A binder at this site has to do two chemical jobs at once: satisfy the backbone hydrogen-bonding groups along the edge of a β-strand, and cover a neighbouring surface where polar side chains sit among greasy ones. The target is the cyanophage baseplate Pam3 plug gp18 domain-containing protein, and the binder is an 88-residue miniprotein. All structures here are predictions, and every binding outcome is computed from them rather than measured.

Target sequence: MANTTERTVVRTFDFELSGYPDETFRVVLDSVTYELRFMWNERDDSWFMSLGDVGAQRPTITSKLTCYSDILAPYRYLDNVPDGNLYLWPLGDIRTRAGRFNIGPLKGIQMTYSSLIEDVEEIE

Starting binder: GKYKRKLSEVKLPESIIDQLNKALPPGKKLEGDHVVIKLKKDIIYMIAMKQVAILANNGLNSEVEVTQTKADDDLYVAELSIEIEVDN

Computed backbone of the complex, before any changes:
């Protein structure tokens, strides 16, 4: 009898990774403002992202950025992690990796955030 | 300031609309600002993420709202609705 209707919003961000080795942005995720810090690791040839409360002395998480996987999923057990899913989404070759200069608007890899807004049970 | 408009209310180059349509399942095209598809849940989200990513790749900040209801087996019927953020 009951069908559950889910409403989810998927969005991108309006910042880009400029290639500077250490950049911080403020973003609003589910009505909460977070700081995202992106650090380029020259030795590993990779981006690392820290996520935390605005003004916190330490981030809640720090994770290596990889494509096609939910960056936040391993950290759901923590209190201050957004509930949604955070992805890097390449538009071209499926084997594209997250590089120093290819993430952001007008570039080949977009960061996306998706979160559930509403579960609505349909009653007939 | 910035505000959201339905995709159908924004004049966009045909090339951008073509990119959005090419990322939809075979036989599906945007009907104004939305499309209805029936697929597995993870595939629906991959399509929605690709829509916003294509728009961002073309310099347009957007959101896709996915409204979905479980159908038979592991398939969902979903309406994907696209809004674009525009400057005043």
């Amino acid at each position: 009898m009951a069908n559950t209707t889910e409403r989810t919003v998927v969005r991108t961000f309006d910042f880009e990774l400029s290639g500077y080795p250490d950049e911080t942005f403020r973003v609003v995720l589910d009505s909460v403002t977070y700081e995202l810090r992106f650090m380029w690791n020259e030795r590993d040839d990779s981006w690392f992202m820290s996520l935390g409360d605005v003004g916190a002395q330490r981030p809640t998480i720090t994770s290596k950025l990889t494509c096609y996987s939910d960056i936040l999923a391993p950290y759901r057990y923590l209190d201050n992690v957004p509930d949604g899913n955070l992805y890097l989404w390449p538009l071209g070759d499926i084997r594209t990796r997250a590089g120093r200069f290819n993430i952001g608007p007008l570039k080949g890899i977009q960061m996306t955030y998706s979160s559930l807004i509403e579960d609505v049970e349909e009653i007939e | 300031g910035k505000y959201k408009r339905k995709l159908s209310e924004v004049k966009l180059p045909e090339s951008i609309i073509d990119q959005l349509n090419k990322a939809l399942p075979p036989g599906k095209k945007l009907e104004g600002d939305h499309v209805v598809i029936k697929l597995k849940k993870d595939i629906i989200y991959m399509i929605a993420m690709k829509q916003v990513a294509i728009l961002a790749n073309n310099g347009l900040n957007s959101e896709v709202e996915v409204t979905q209801t479980k159908a038979d087996d592991d398939l969902y019927v979903a309406e994907l609705s696209i809004e674009i953020e525009v400057d005043n």

In the starting model, the binder's third strand pairs with the target strand at Glu6, Thr8 and Val10. Its second helix lies across target Val10, Thr12, Tyr87, Trp89, Leu91 and Gln110. Edits always refer to the binder, and each mutant is made from the current lead and compared with it.

The first mutant, A48L+A56R, has far weaker predicted binding. Both edits enlarge helix alanines. Leu48 rests on target Thr8 and Val10, where alanine only grazed Val10. Arg56 forms a salt bridge with target Asp14 and hydrogen-bonds to the Phe13 backbone, but Ala56's backbone bond to target Leu106 is gone. The added bulk may disturb how the helix sits, though neither edit can be blamed individually.

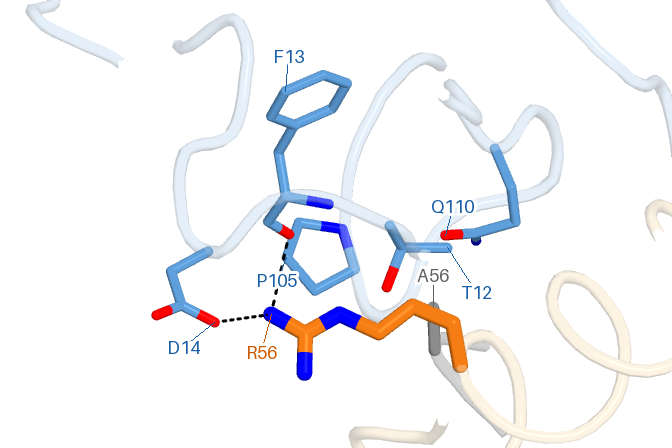
A56R with target Thr12, Phe13, Asp14, Pro105 and Gln110, showing the old side chain in gray, the new one in orange and target residues in blue. In every panel, a dashed line is a polar contact in that particular model; some don't hold up in repeat predictions, and the text doesn't count them.

V64I leaves predicted binding about the same. This strand position holds target Val10 through a backbone hydrogen bond, which isoleucine keeps. Both residues are β-branched and suit a strand, and the extra carbon finds no new target contact.

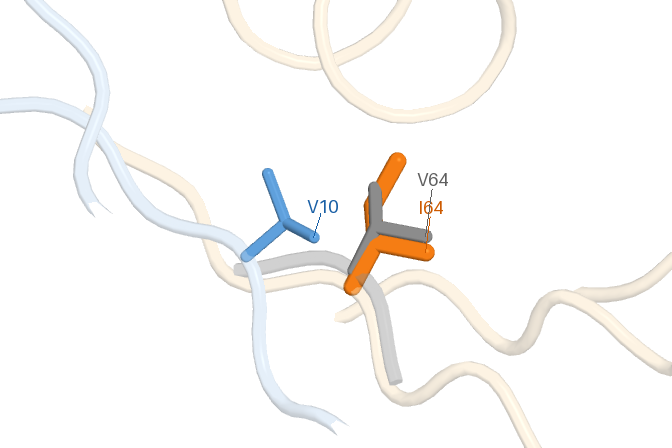
V64I beside target Val10.

With T67I, predicted binding again hardly moves. Strand residue Thr67 lies against target Arg7, whereas isoleucine only brushes Thr5, Glu6 and Arg7. Binder Ala53 picks up target Trp89 elsewhere. The threonine hydroxyl seems dispensable.

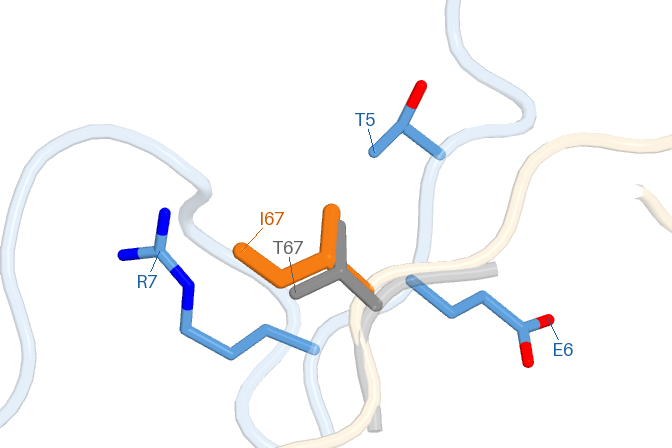
T67I with target Thr5, Glu6 and Arg7.

A56L+E65A makes predicted binding far weaker. The complex cannot be modelled reliably, so there are no new contacts to read. In the current lead, Ala56 nestles against target Thr12 and Gln110, and Glu65 forms a salt bridge with target Arg7. Crowding the helix, removing that charge pair, or both could be responsible.

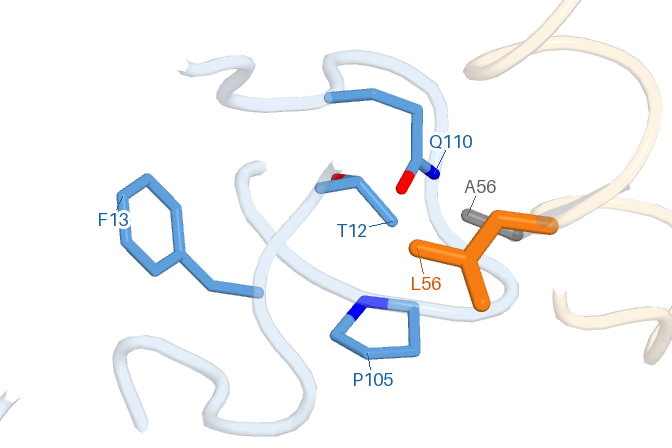
A56L with target Thr12, Phe13, Pro105 and Gln110.

Predicted binding is stronger with Q68L, which becomes the current lead. Leucine gives up glutamine's side-chain hydrogen bond to target Glu6 but keeps the backbone bond, and binder Ala48 settles against target Val10. An exposed polar bond competes with water and may be worth little, although the contacts do not fully explain the gain.

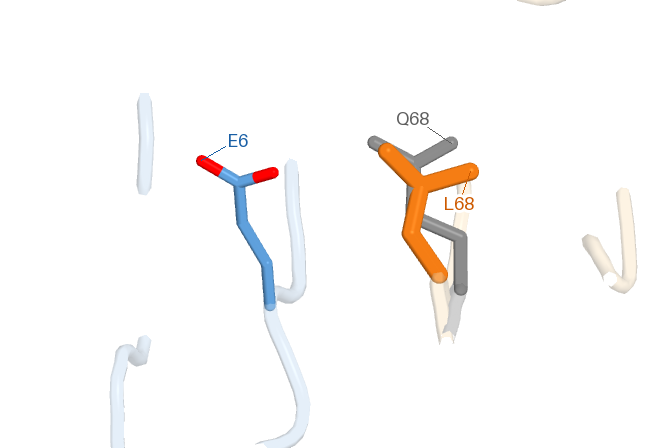
Q68L next to target Glu6.

N58H+N61I strengthens predicted binding, and both edits are carried forward. Helix residue His58 only skims target Leu106, as asparagine did. In the following loop, Asn61 had little grip on target Thr12 and Asp14, while Ile61 sits against Phe13, Asp14 and Pro105. Binder Ser62 also gains a backbone hydrogen bond with target Thr12, extending the strand pairing. Nonpolar contact at 61 is a plausible cause, but the edits are not tested separately.

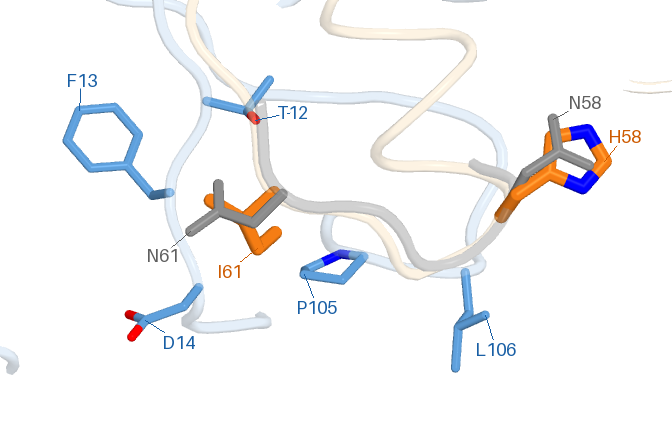
N61I and N58H with target Thr12, Phe13, Asp14, Pro105 and Leu106.

For A53V+V64A, predicted binding is far weaker. Helix residue Val53 still meets target Leu91 and Gln110, and Ala64 keeps the backbone bond to target Val10. Elsewhere, binder Tyr45 moves from target Thr8 toward Tyr87 and Ser114, and binder Lys2 loses a salt bridge with target Asp14. Valine is a poorer helix former than alanine, and alanine a poorer strand former than valine, so either edit might shift the fit.

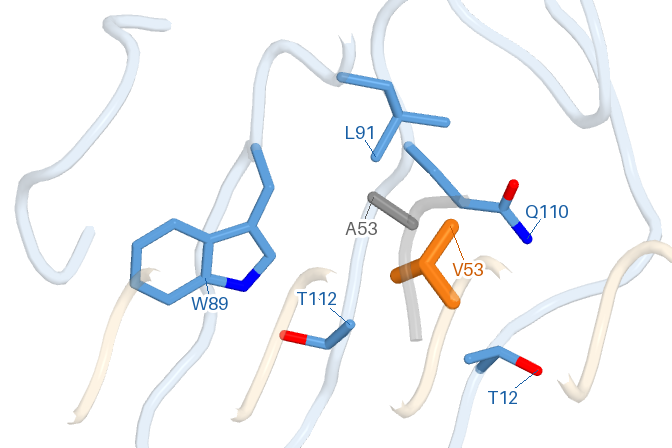
A53V with target Thr12, Trp89, Leu91, Gln110 and Thr112.

K70P makes no real difference to predicted binding. Both lysine and proline have only fleeting contact with target Thr4. Proline lacks a backbone NH, but this position lies beyond the stretch paired with the target, which probably explains the tolerance.

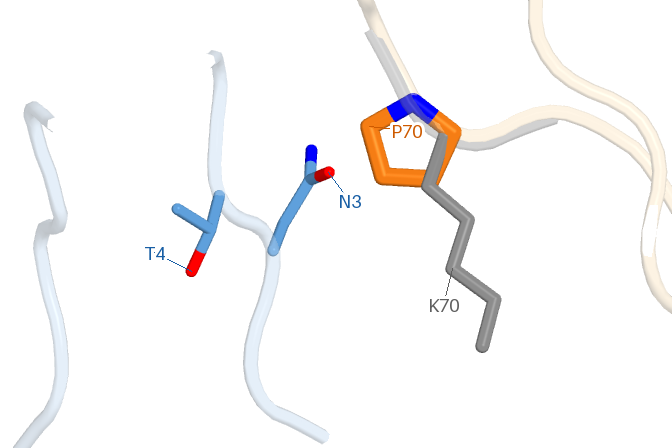
K70P near target Asn3 and Thr4.

Predicted binding also holds steady with Y45I. Helix residue Tyr45 lies against target Thr8 and hydrogen-bonds to it, while isoleucine is only loosely near Thr8, Val10 and Ser114. The tyrosine contact apparently contributes less than its appearance suggests.

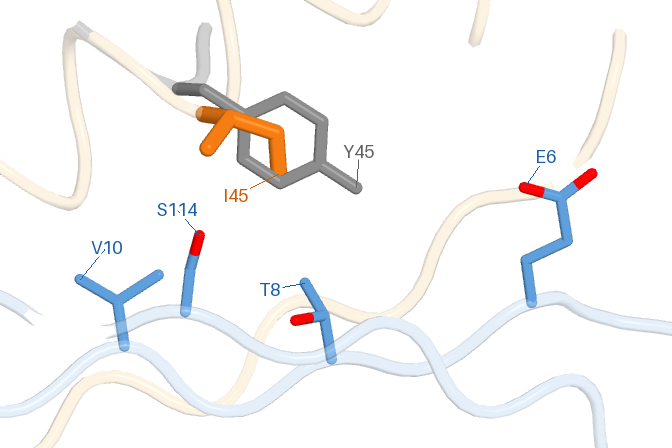
Y45I with target Glu6, Thr8, Val10 and Ser114.

I61P+S62A gives weaker predicted binding. Pro61 keeps no stable hold on the target, abandoning Phe13, Asp14 and Pro105, and Ala62 loses the backbone bond to target Thr12. Binder Lys2's salt bridge goes too. Alanine can make the same backbone bonds as serine, so the loss suggests a changed loop shape, though the two edits cannot be separated.

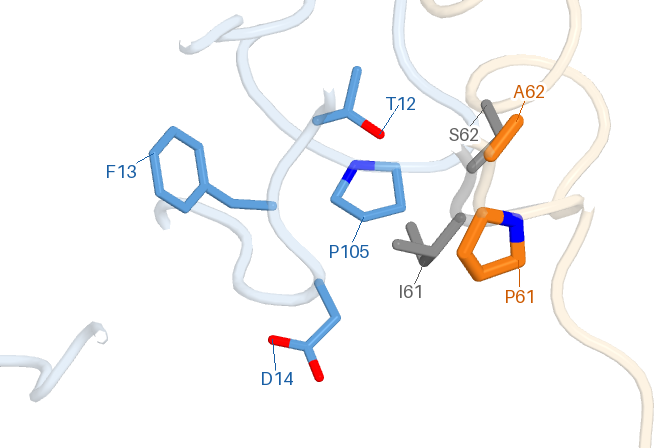
I61P and S62A with target Thr12, Phe13, Asp14 and Pro105.

I61M is about level with the current lead in predicted binding. Methionine still covers target Asp14 and Pro105, though not Phe13. The Ser62 backbone bond and the Lys2 salt bridge both disappear from the binder's contacts, so neither looks essential. A flexible nonpolar side chain seems an adequate substitute here.

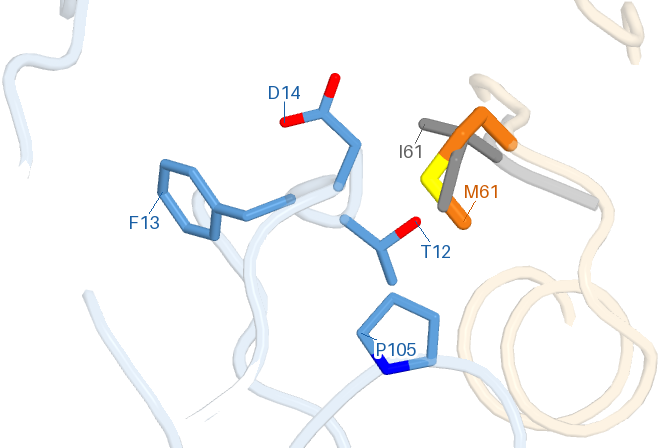
I61M with target Thr12, Phe13, Asp14 and Pro105.

V64I, now made on the updated lead, again leaves predicted binding essentially unchanged. The backbone bond to target Val10 persists, and the two branched side chains appear interchangeable.

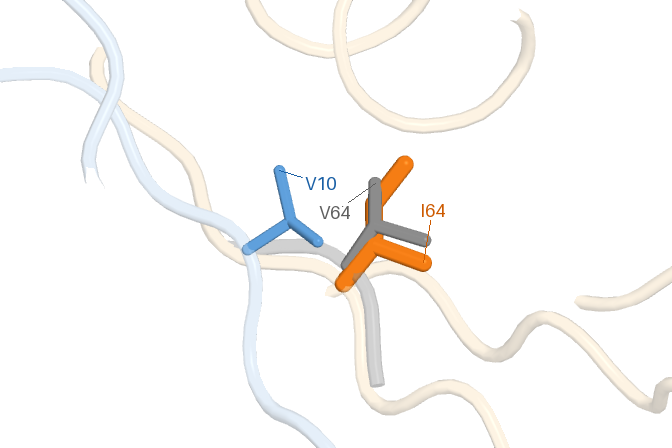
V64I alongside target Val10.

A48P weakens predicted binding. Proline touches target Val10 just as alanine does, and binder Ser62 gains a bond to target Thr12, but binder Met49 loses contact with target Thr112. Proline cannot donate the backbone hydrogen bond a helix needs, so local distortion is a likely cause.

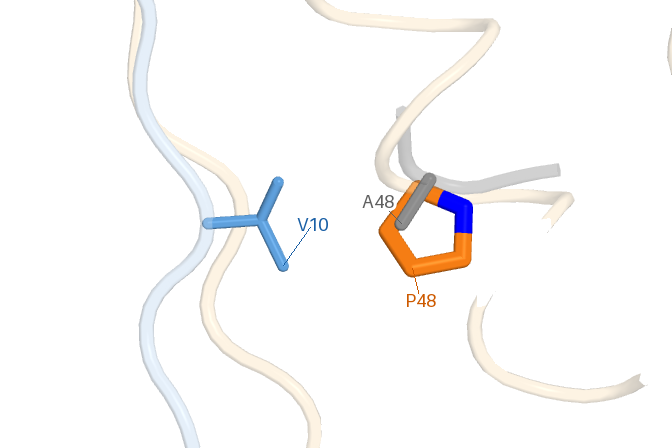
A48P beside target Val10.

K50D yields stronger predicted binding and joins the current lead. Helix residue Lys50 only grazed target Leu91, whereas aspartate hydrogen-bonds to target Trp89, whose indole NH is a natural partner for a carboxylate. Binder Ile54 also gains target Leu91, while Met49 and Val52 give up target Val10 and Thr112, respectively. The new bond and the slightly reseated helix probably outweigh those losses.

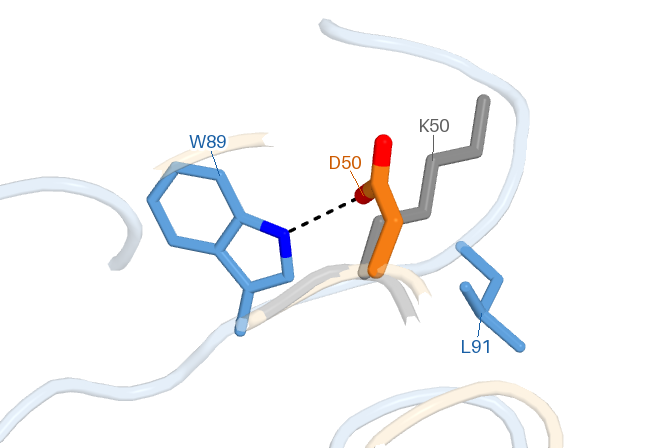
K50D with target Trp89 and Leu91.

With S62V, predicted binding is weaker. Valine retains the strand's backbone bonding to target Thr12, but along the helix, binder Ala48, Val52 and Ala53 lose target Val10, Arg11 and Gln110, respectively. A branched side chain at the start of the strand may nudge the helix out of position.

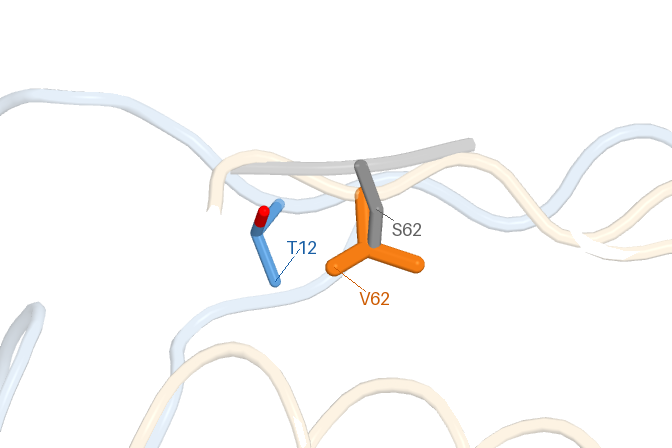
S62V next to target Thr12.

V64A on its own makes predicted binding far weaker. The backbone bond to target Val10 survives, yet binder Tyr45 trades its hydrogen bond to target Thr8 for one to Ser114, Ala48 leaves target Val10, and Lys2 loses target Asp14. Met49 and Ala53 gain contacts without rescuing it. Since isoleucine is tolerated, branched bulk at 64 probably supports the strand and its fit against the helix. This edit could also account for the A53V+V64A result, leaving A53V itself unresolved.

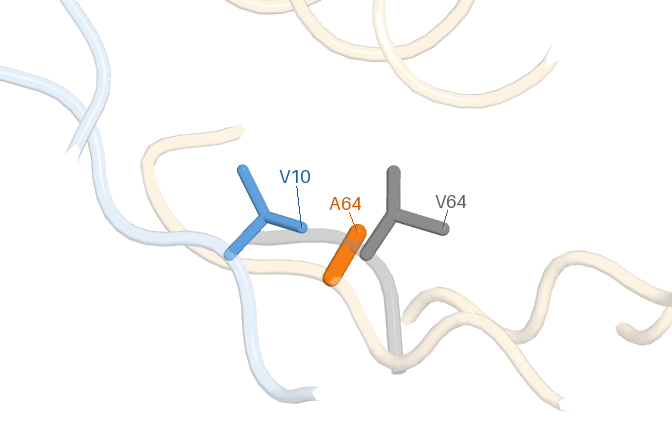
V64A beside target Val10.

Predicted binding is far weaker for V52E+I61W, and no trustworthy model of the complex emerges. In the current lead, Val52 sits against target Val10, Arg11 and Thr12, so glutamate could bury a charge there. Tryptophan may also be too large for the spot that isoleucine or methionine occupies by target Pro105. Either explanation remains possible.

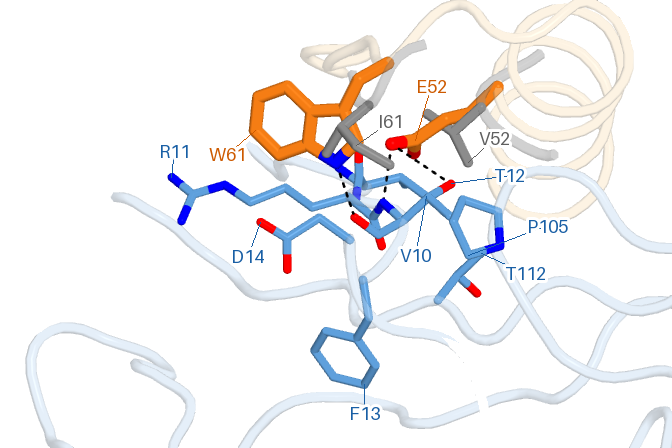
V52E and I61W with target Val10, Arg11, Thr12, Phe13, Asp14, Pro105 and Thr112.

The best design overall carries K50D+N58H+N61I+Q68L. Its predicted binding is far stronger than that of the starting binder, and its interface is modelled with confidence.

Final binder: GKYKRKLSEVKLPESIIDQLNKALPPGKKLEGDHVVIKLKKDIIYMIAMDQVAILANHGLISEVEVTLTKADDDLYVAELSIEIEVDN

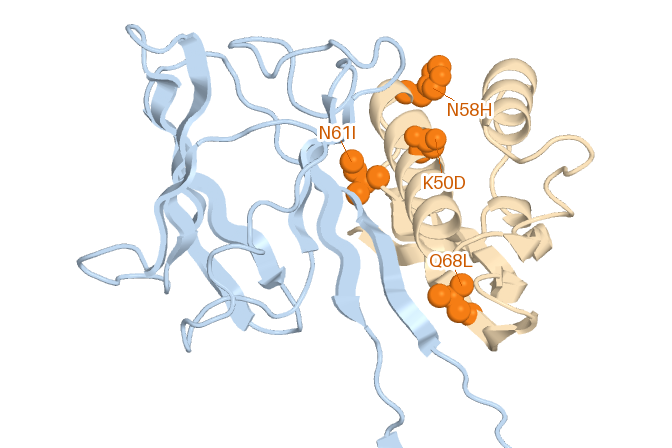
The final complex, with the target in pale blue, the binder in pale orange and side chains that differ from the start as orange spheres.

The predictions favor a binder that pairs with the target's edge strand and seats a helix closely beside it. Binder positions 62, 64, 66 and 68 supply backbone bonds to target Thr12, Val10, Thr8 and Glu6. Their side chains matter too: serine is preferred to valine at 62, valine or isoleucine to alanine at 64, and leucine to glutamine at 68. At loop position 61, a medium-sized nonpolar residue, isoleucine or methionine, suits the patch around target Pro105.

On the helix, the favored design has nonpolar Met46, Met49, Val52 and Ile54 covering target Val10, Tyr87, Trp89 and Leu91, with Asp50 accepting a hydrogen bond from Trp89. It keeps alanine at 48, 53 and 56. Binder Lys41 and Glu65 pair with target Glu6 and Arg7, though their individual value is untested, and binder Glu85 remains close to the like charge of target Asp14. Positions 45, 67 and 70 tolerate the substitutions tried.

The clearest edits to avoid are alanine at 64, proline at 48 and valine at 62. Larger residues at 48, 53 or 56, a charge at 52, proline or tryptophan at 61, and alanine at 62 or 65 also deserve caution, although each appears only within a double mutant with weaker predicted binding.